Antibody substitutions against a Natrinema DUF2249 domain-containing protein

Target sequence: MQSPASIVDRTDAPDDRQTETIDVRSAGPPEPLQRTLETLVDLPDETVLVQRNDRVPQFLFPKLDDRGYSYETVERDDDVVTVIWRV

Starting antibody Fv, numbered sequentially along each chain: VH: QVQLVQSGAEVKKPGASVKVSCKAFGYTFTKLIMHWVRQAPGQGLEWVGWILPSSGITNYAQKFQGRVTMTRDTSISTAYMELSRLRSDDTAVYYCARQNLSINALDIWGQGTMVTVSS VL: DIQMTQSPSSVSASVGDRVTIACRASESIGSYLNWYQQRPGKAPQLLIYAASSLHSGVPSRFSGSGSGTDFTLTINSLQPEDFATYYCQQFYSENWTFGGGTKLEIK

The predicted pose of the binder on its target:
């Protein structure tokens, strides 16, 4: 299983920062949205958040835009990963 | 111990607005999601929407978009649902219900608030 | 929105009977389905979550099954307190929806 840092390398996210991962694949709406936004509130600006989901988190993107985050989604065989960071 | 207590029955005229409150007891209000569900007399359950109490983010059923507003006051652990431009077919019992995140279901319901809309 | 269709809309049965209630989703929802019981004049109560898991305190005569689009609630050996209306509800989409309900009446 590849580390969160190697997933980050597949994106435009900074590759020299610490990462934190949340896994929301077993959660139903709107729990993934709530957990992600709550995690971001306490996340240091220099830390990259990696969200693992079972689907593209469409409701999340406008909320990230409103909060000034950059993000990129990578679809894989077993999951959908969204990498979230501040510039 | 854990319970949701709603405001009392309301009688309104068509075109008015109603605001129903739901006070949470026995759990951390901001950690769980609050839903609103209504039931017209003799009819089934109809989902109105949810609010995330920590952030105030909402999602409403399309039928209610533009007429419903859900808010909360975290200092008193209370959720609110306001429905505007009332019609006679808005006559219903309105329930608040919390979503238990470990099971993704509405495990605690308020007692319901009867809203009657008549001319 | 995902439409949830329950059948039958009502059923008459006797204490001790076995009853099945069907719920069909308009598209696949996996196991993202809950069942609620509502006794006359009362708020609904959670019965089964995630299609087949019994909520705390629910008697073992209740069971749920199914996945995808077709779901069943079964009550083995009906008791007097089981005469109520039963609702299915999907939590797969951002917009939750309920089935129309099945009223279980004493015969």
């Amino acid at each position: 299983m590849q580390s969160p840092a190697s997933i980050v390398d597949r994106t435009d996210a900074p590759d020299d920062r610490q990462t934190e991962t949340i896994d929301v694949r077993s959660a139903g709406p709107p729990e993934p949205l709530q957990r992600t936004l709550e995690t971001l509130v306490d996340l240091p600006d220099e830390t990259v958040l990696v969200q693992r989901n079972d689907r593209v988190p469409q409701f999340l993107f406008p909320k990230l835009d409103d909060r000034g985050y950059s993000y990129e989604t990578v679809e894989r065989d077993d999951d959908v990963v969204t990498v979230i960071w501040r510039v | 111990q854990v319970q949701l207590v709603q405001s009392g029955a309301e009688v309104k005229k068509p075109g008015a607005s109603v605001k129903v409150s739901c006070k949470a007891f026995g759990y951390t209000f901001t950690k769980l999601i609050m839903h609103w569900v209504r039931q017209a007399p003799g009819q089934g359950l109809e989902w109105v929407g949810w609010i995330l109490p920590s952030s105030g983010i909402t999602n409403y059923a399309q039928k209610f978009q533009g007429r419903v507003t859900m808010t909360r006051d975290t200092s008193i652990s209370t959720a609110y649902m306001e429905l505007s431009r009332l019609r006679s077919d808005d006559t219903a019992v309105y329930y608040c219900a919390r979503q238990n995140l470990s099971i993704n279901a509405l495990d605690i319901w308020g007692q319901g608030t009867m809203v009657t809309v008549s001319s | 929105d995902i439409q949830m269709t329950q059948s039958p809309s009502s059923v008459s049965a006797s204490v001790g009977d076995r009853v099945t209630i069907a719920c069909r989703a308009s598209e696949s929802i996996g196991s993202y389905l809950n069942w609620y019981q509502q006794r006359p004049g009362k708020a609904p109560q959670l019965l089964i979550y995630a299609a087949s898991s019994l909520h705390s305190g629910v008697p073992s005569r209740f069971s749920g099954s199914g996945s995808g689009t077709d779901f069943t609630l079964t009550i083995n050996s009906l008791q007097p307190e089981d005469f109520a209306t039963y609702y299915c509800q999907q939590f797969y989409s951002e917009n939750w929806t309920f089935g129309g309900g099945t009223k279980l009446e004493i015969k």

All structures and outcomes here come from computation, and none has been measured.

1. Heavy-chain Ile33Asn replaces a CDR-H1 side chain that rests against target Pro30. The substitution is predicted to be very harmful, and the starting design remains the incumbent, the best design so far. The mutant cannot be placed reliably on the target, but a polar amide is probably a poor replacement for hydrocarbon against a proline ring.

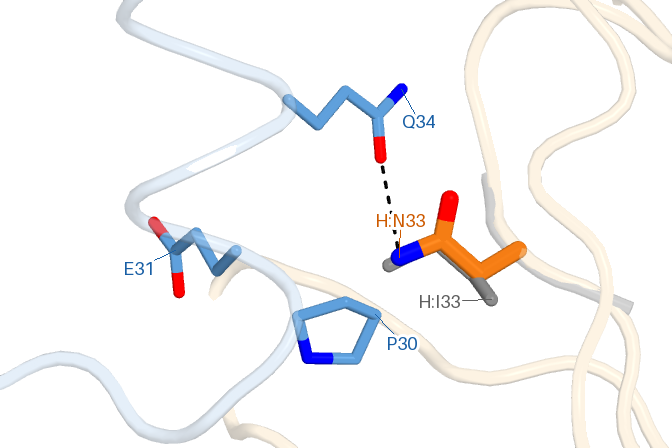
Heavy-chain Ile33Asn, with the old side chain in gray, the new one in orange, and target Pro30, Glu31 and Gln34 in blue. Here and below, any dashes link polar atoms that lie close in one sampled model; the text counts only contacts that most of the models share.

2. Light-chain Phe91Ser removes a CDR-L3 ring that lies against target Gly28. This is predicted to be harmful, and Phe91 stays. No dependable bound structure emerges. Glycine leaves its backbone open to close packing, and serine is probably too small to cover it.

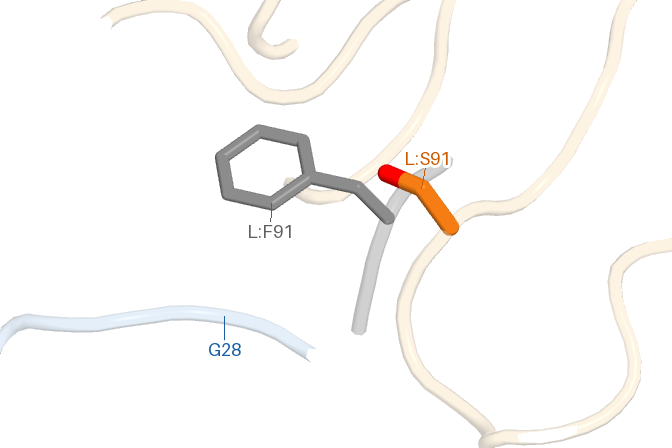
Light-chain Phe91Ser beside target Gly28.

3. Heavy-chain Ser54His alters a CDR-H2 residue that hydrogen-bonds to target Glu38. Histidine is predicted to be harmful and is set aside. The mutant's contacts are uncertain, though the larger ring may be unable to donate a hydrogen bond from where the short hydroxyl does.

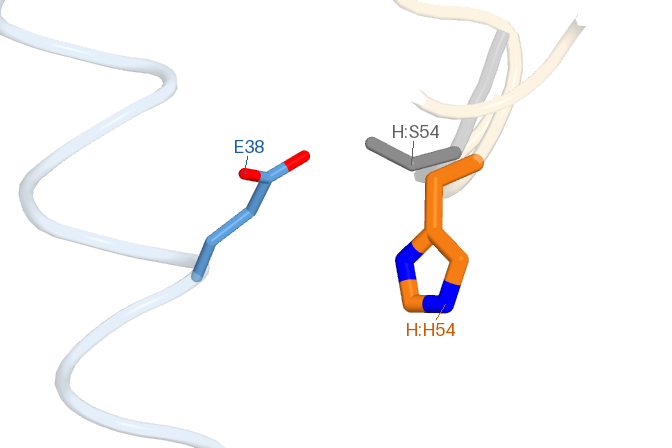
Heavy-chain Ser54His beside target Glu38.

4. Light-chain Phe91Gln exchanges the ring over target Gly28 for a flexible amide. The change is predicted to be harmful, so the incumbent stands. The bound arrangement is unresolved, but since both a short and a longer polar residue fall behind, the position likely needs a broad nonpolar face.

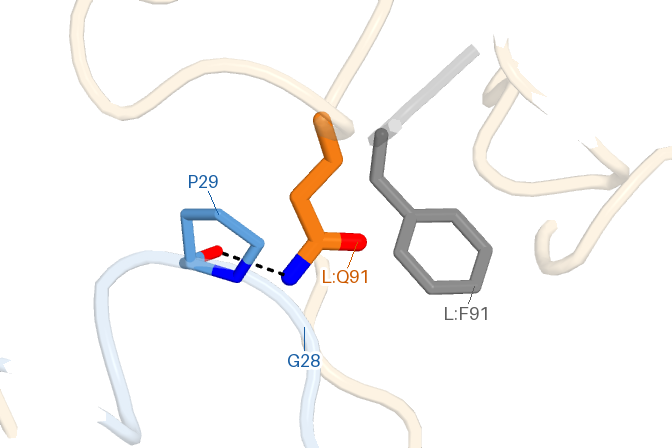
Light-chain Phe91Gln with target Gly28 and Pro29.

5. Light-chain Trp96Ile replaces a CDR-L3 indole that hydrogen-bonds to the backbone of target Pro29. Predicted to be very harmful, it is discarded. There is no trustworthy placement to inspect. Isoleucine lacks both the indole NH and the wide ring surface, and either loss could contribute.

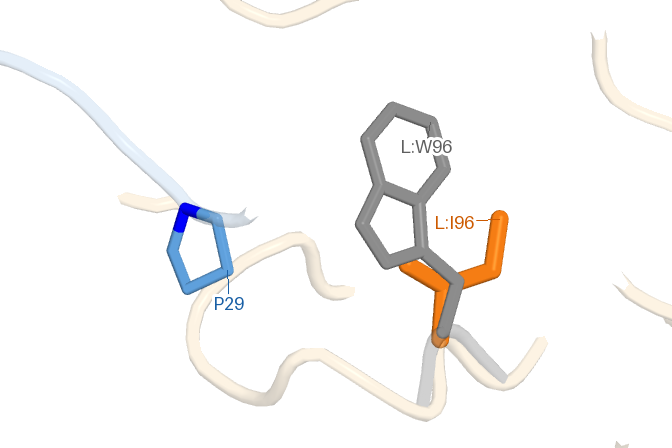
Light-chain Trp96Ile, laid onto the earlier design's pose, with target Pro29.

6. Heavy-chain Leu52Ile moves the branch point of a CDR-H2 side chain that contacts target Pro30 and Gln34. The substitution is predicted to be helpful, and this mutant becomes the incumbent. Isoleucine keeps those contacts and also meets target Leu33. The two residues are isomers, so the gain probably comes from a shape that better fits the target helix.

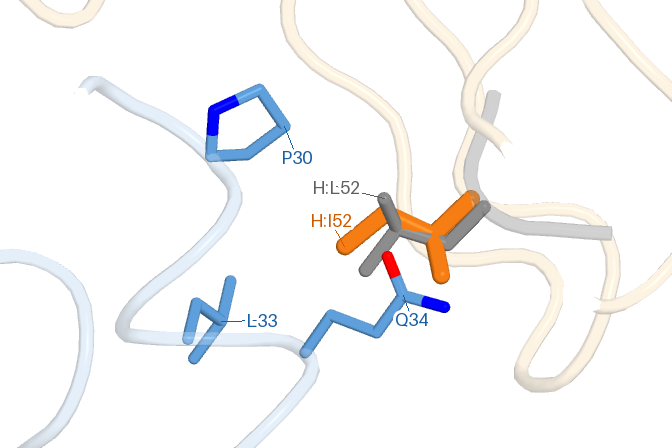
Heavy-chain Leu52Ile with target Pro30, Leu33 and Gln34.

7. Light-chain Tyr92Asp changes a CDR-L3 residue whose ring leans on target Arg55 and whose backbone hydrogen-bonds to it. Aspartate is predicted to be harmful and is not kept. The backbone bond survives and a salt bridge to Arg55 forms, but the ring packing disappears. Heavy-chain Ile52 also loses contact with target Pro30, and heavy-chain Gln99 loses its bond to the target Pro29 backbone. The new charge pair apparently does not repay these losses.

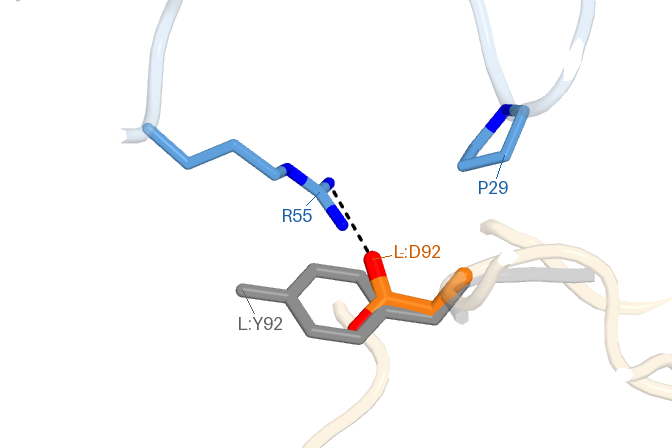
Light-chain Tyr92Asp with target Pro29 and Arg55.

8. Heavy-chain Gln99Trp puts an indole in place of the CDR-H3 amide that hydrogen-bonds to the backbone of target Pro29. This is predicted to be very harmful, and the incumbent is unchanged. The mutant has no reliable modelled fit. Plausibly, the large rigid ring crowds the target loop around Pro29.

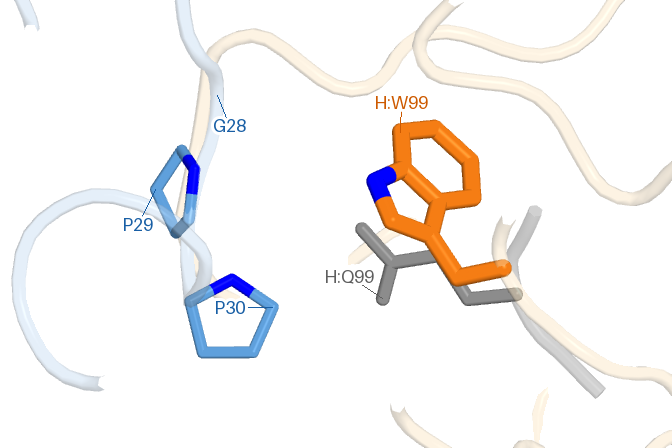
Heavy-chain Gln99Trp with target Gly28, Pro29 and Pro30.

9. Heavy-chain Ile57Trp enlarges a CDR-H2 residue that sits against target Leu33 and Lys63. The substitution is predicted to be very harmful and is dropped. How this mutant would sit on the target is unclear, but the space that holds isoleucine may be too tight for tryptophan.

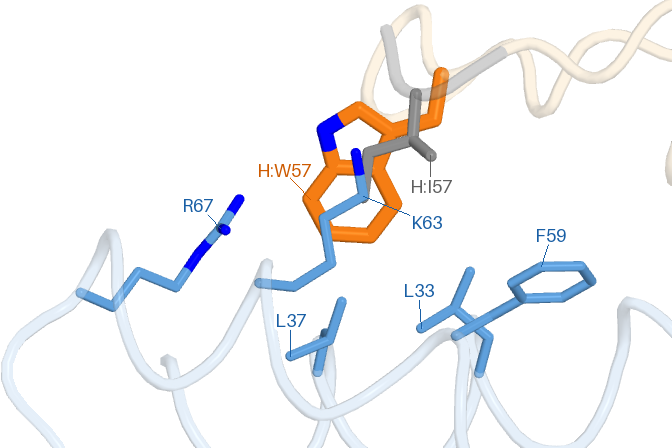
Heavy-chain Ile57Trp with target Leu33, Leu37, Phe59, Lys63 and Arg67.

10. Heavy-chain Ile57Val takes one carbon from the same side chain, next to target Leu33 and Lys63. It is predicted to be harmless, and with no clear gain Ile57 stays. Valine only grazes target Leu33, Leu37, Lys63 and Arg67. Meanwhile, heavy-chain Ile33 meets target Gln34, and heavy-chain Ser54 regains a bond to target Glu38 that the incumbent lacks. The position seems to tolerate a little less volume far more readily than much more.

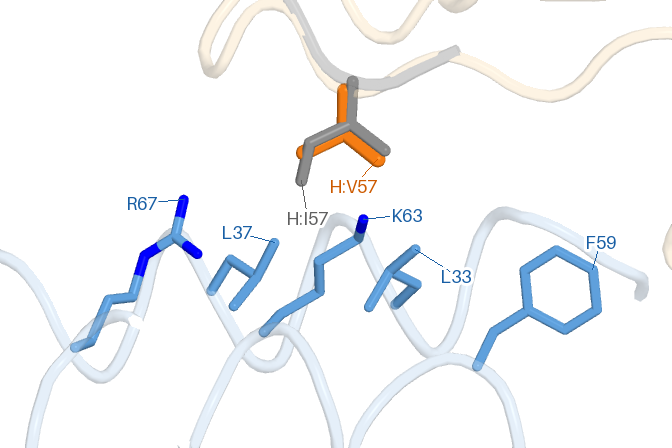
Heavy-chain Ile57Val with target Leu33, Leu37, Phe59, Lys63 and Arg67.

11. Light-chain Tyr32Arg replaces a CDR-L1 tyrosine that, in the incumbent, only brushes target Arg25 through Gly28, Asp54 and Arg55. Arginine is predicted to be helpful and is carried forward alongside heavy-chain Ile52. It forms a salt bridge with target Asp54 and hydrogen-bonds to the backbone of target Arg25 and Ala27. These interactions suit a long side chain with a charged, donor-rich tip, and they presumably outweigh repulsion from nearby target Arg55.

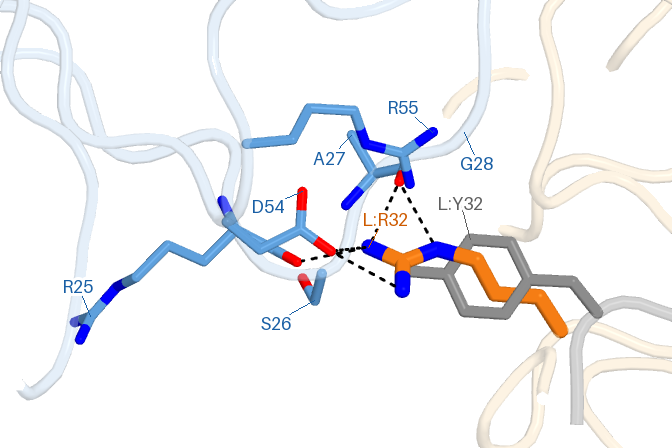
Light-chain Tyr32Arg with target Arg25 through Gly28, Asp54 and Arg55.

12. Heavy-chain Ser55Leu changes a CDR-H2 residue that has only a glancing contact with target Arg67. The substitution is predicted to be very helpful, making this mutant the incumbent. Leucine settles against target Leu37 and Glu38. Heavy-chain Ser54 bonds to Glu38, and heavy-chain Asn104 trades its hydrogen bond with target Glu31 for one to the target Gly28 backbone. Heavy-chain Lys31 loses its backbone bond to target Gln34, and heavy-chain Ile57 its packing with target Leu33. The likeliest source of the gain is that leucine buries helix surface beyond the reach of serine.

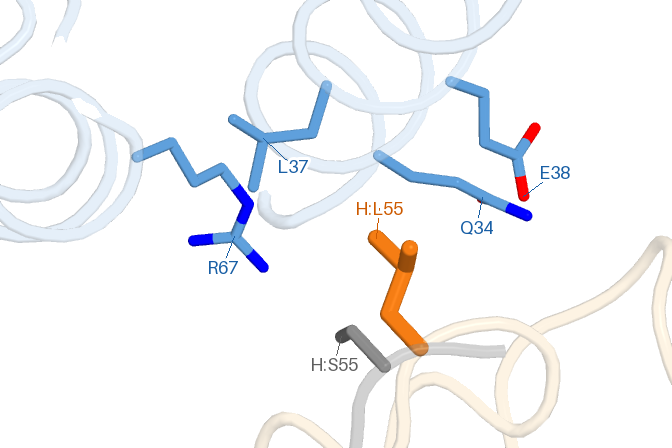
Heavy-chain Ser55Leu with target Gln34, Leu37, Glu38 and Arg67.

13. Heavy-chain Leu101Gly removes a CDR-H3 side chain that lies along target Glu31. Its removal is predicted to be harmless, leaving the mutant about level with the incumbent, which stays. Glycine scarcely reaches Glu31, but heavy-chain Ile33 now contacts it. The heavy-chain Lys31 bond to target Gln34 and the heavy-chain Ile57 contact with target Leu33 both return. Either the leucine contributes little or these shifts compensate for it.

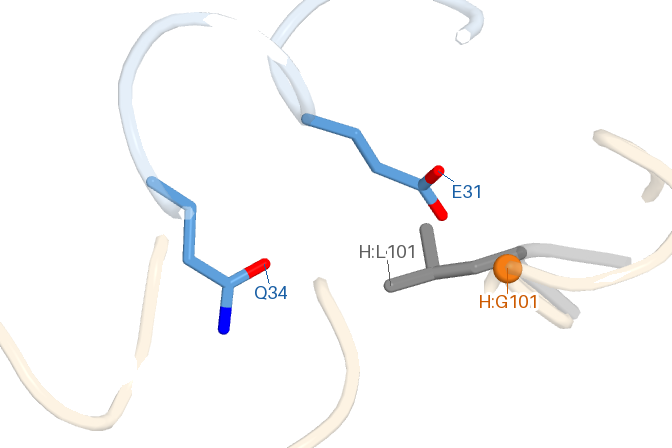
Heavy-chain Leu101Gly with target Glu31 and Gln34.

14. Heavy-chain Gln99Val swaps the amide bonded to the target Pro29 backbone for a small nonpolar group. Valine is predicted to be harmless but offers no advantage, so Gln99 remains. The new residue makes no lasting target contact. Heavy-chain Lys31 bonds through its backbone to target Gln34, heavy-chain Ile33 meets target Glu31, and heavy-chain Asn104 bonds to the target Ser26 backbone. The glutamine's hydrogen bond thus looks replaceable, which points to bulk as the trouble with tryptophan here.

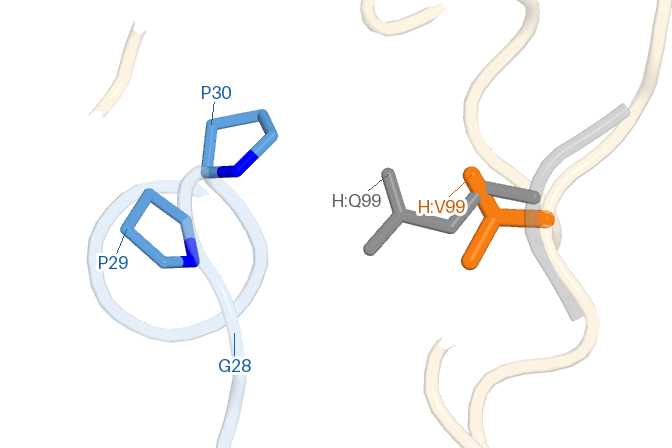
Heavy-chain Gln99Val with target Gly28, Pro29 and Pro30.

15. Heavy-chain Leu101Arg brings a positive charge to the position that contacts target Glu31. It is predicted to be harmless, a near tie that leaves the incumbent in place. Arginine keeps that packing and hydrogen-bonds to target Gln34, but forms no salt bridge. The heavy-chain Lys31 and Ile33 contacts of the previous mutant appear again, and heavy-chain Gln99 bonds to the target Gly28 backbone. The added contacts bring no evident gain. With glycine, leucine and arginine faring alike, this side chain probably matters little.

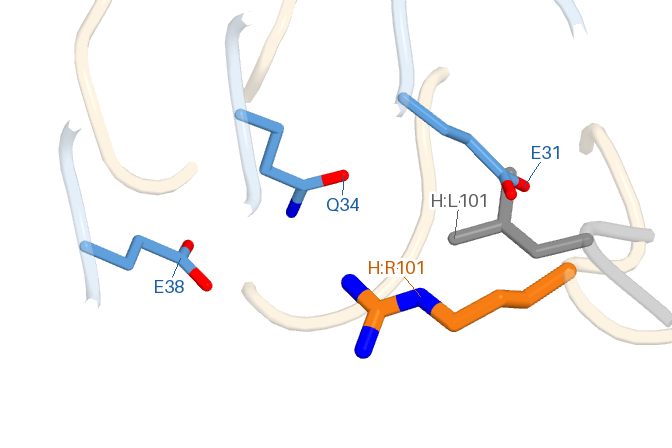
Heavy-chain Leu101Arg with target Glu31, Gln34 and Glu38.

The best design overall combines heavy-chain Leu52Ile and Ser55Leu with light-chain Tyr32Arg. It is predicted to be far better than the start, and its interface is modelled with confidence.

Final sequence: VH: QVQLVQSGAEVKKPGASVKVSCKAFGYTFTKLIMHWVRQAPGQGLEWVGWIIPSLGITNYAQKFQGRVTMTRDTSISTAYMELSRLRSDDTAVYYCARQNLSINALDIWGQGTMVTVSS VL: DIQMTQSPSSVSASVGDRVTIACRASESIGSRLNWYQQRPGKAPQLLIYAASSLHSGVPSRFSGSGSGTDFTLTINSLQPEDFATYYCQQFYSENWTFGGGTKLEIK

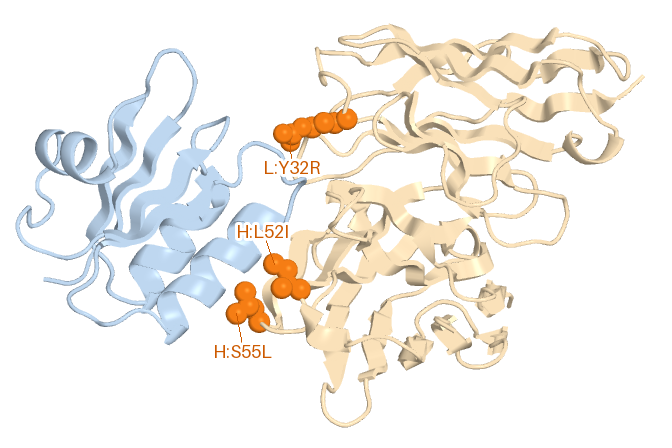
The whole final complex, with the target in pale blue, the antibody in pale orange, and the side chains that differ from the start as orange spheres.

The predictions favor a binder that encloses the target's Gly28, Pro29 and Pro30 loop in nonpolar and aromatic side chains. Light-chain Phe91 covers the glycine, light-chain Trp96 hydrogen-bonds to the Pro29 backbone, and heavy-chain Ile33 rests on Pro30. Heavy-chain Trp50 and light-chain Glu94 also touch this loop, though no mutant tests them.

Along the target helix from Leu33 to Glu38, the predictions favor branched aliphatic residues, with isoleucine at heavy-chain 52 and leucine at 55, and a small hydrogen-bonding serine at 54. Near target Asp54 and Arg55, they favor arginine at light-chain 32 and the tyrosine ring at light-chain 92.

Heavy-chain 101 accepts very different side chains, and heavy-chain 57 and 99 each accept valine. The predictions argue against tryptophan at those two positions, histidine at heavy-chain 54, and polar replacements at heavy-chain 33 or light-chain 91. They also disfavor giving up the indole at light-chain 96 or trading the ring at light-chain 92 for a salt bridge.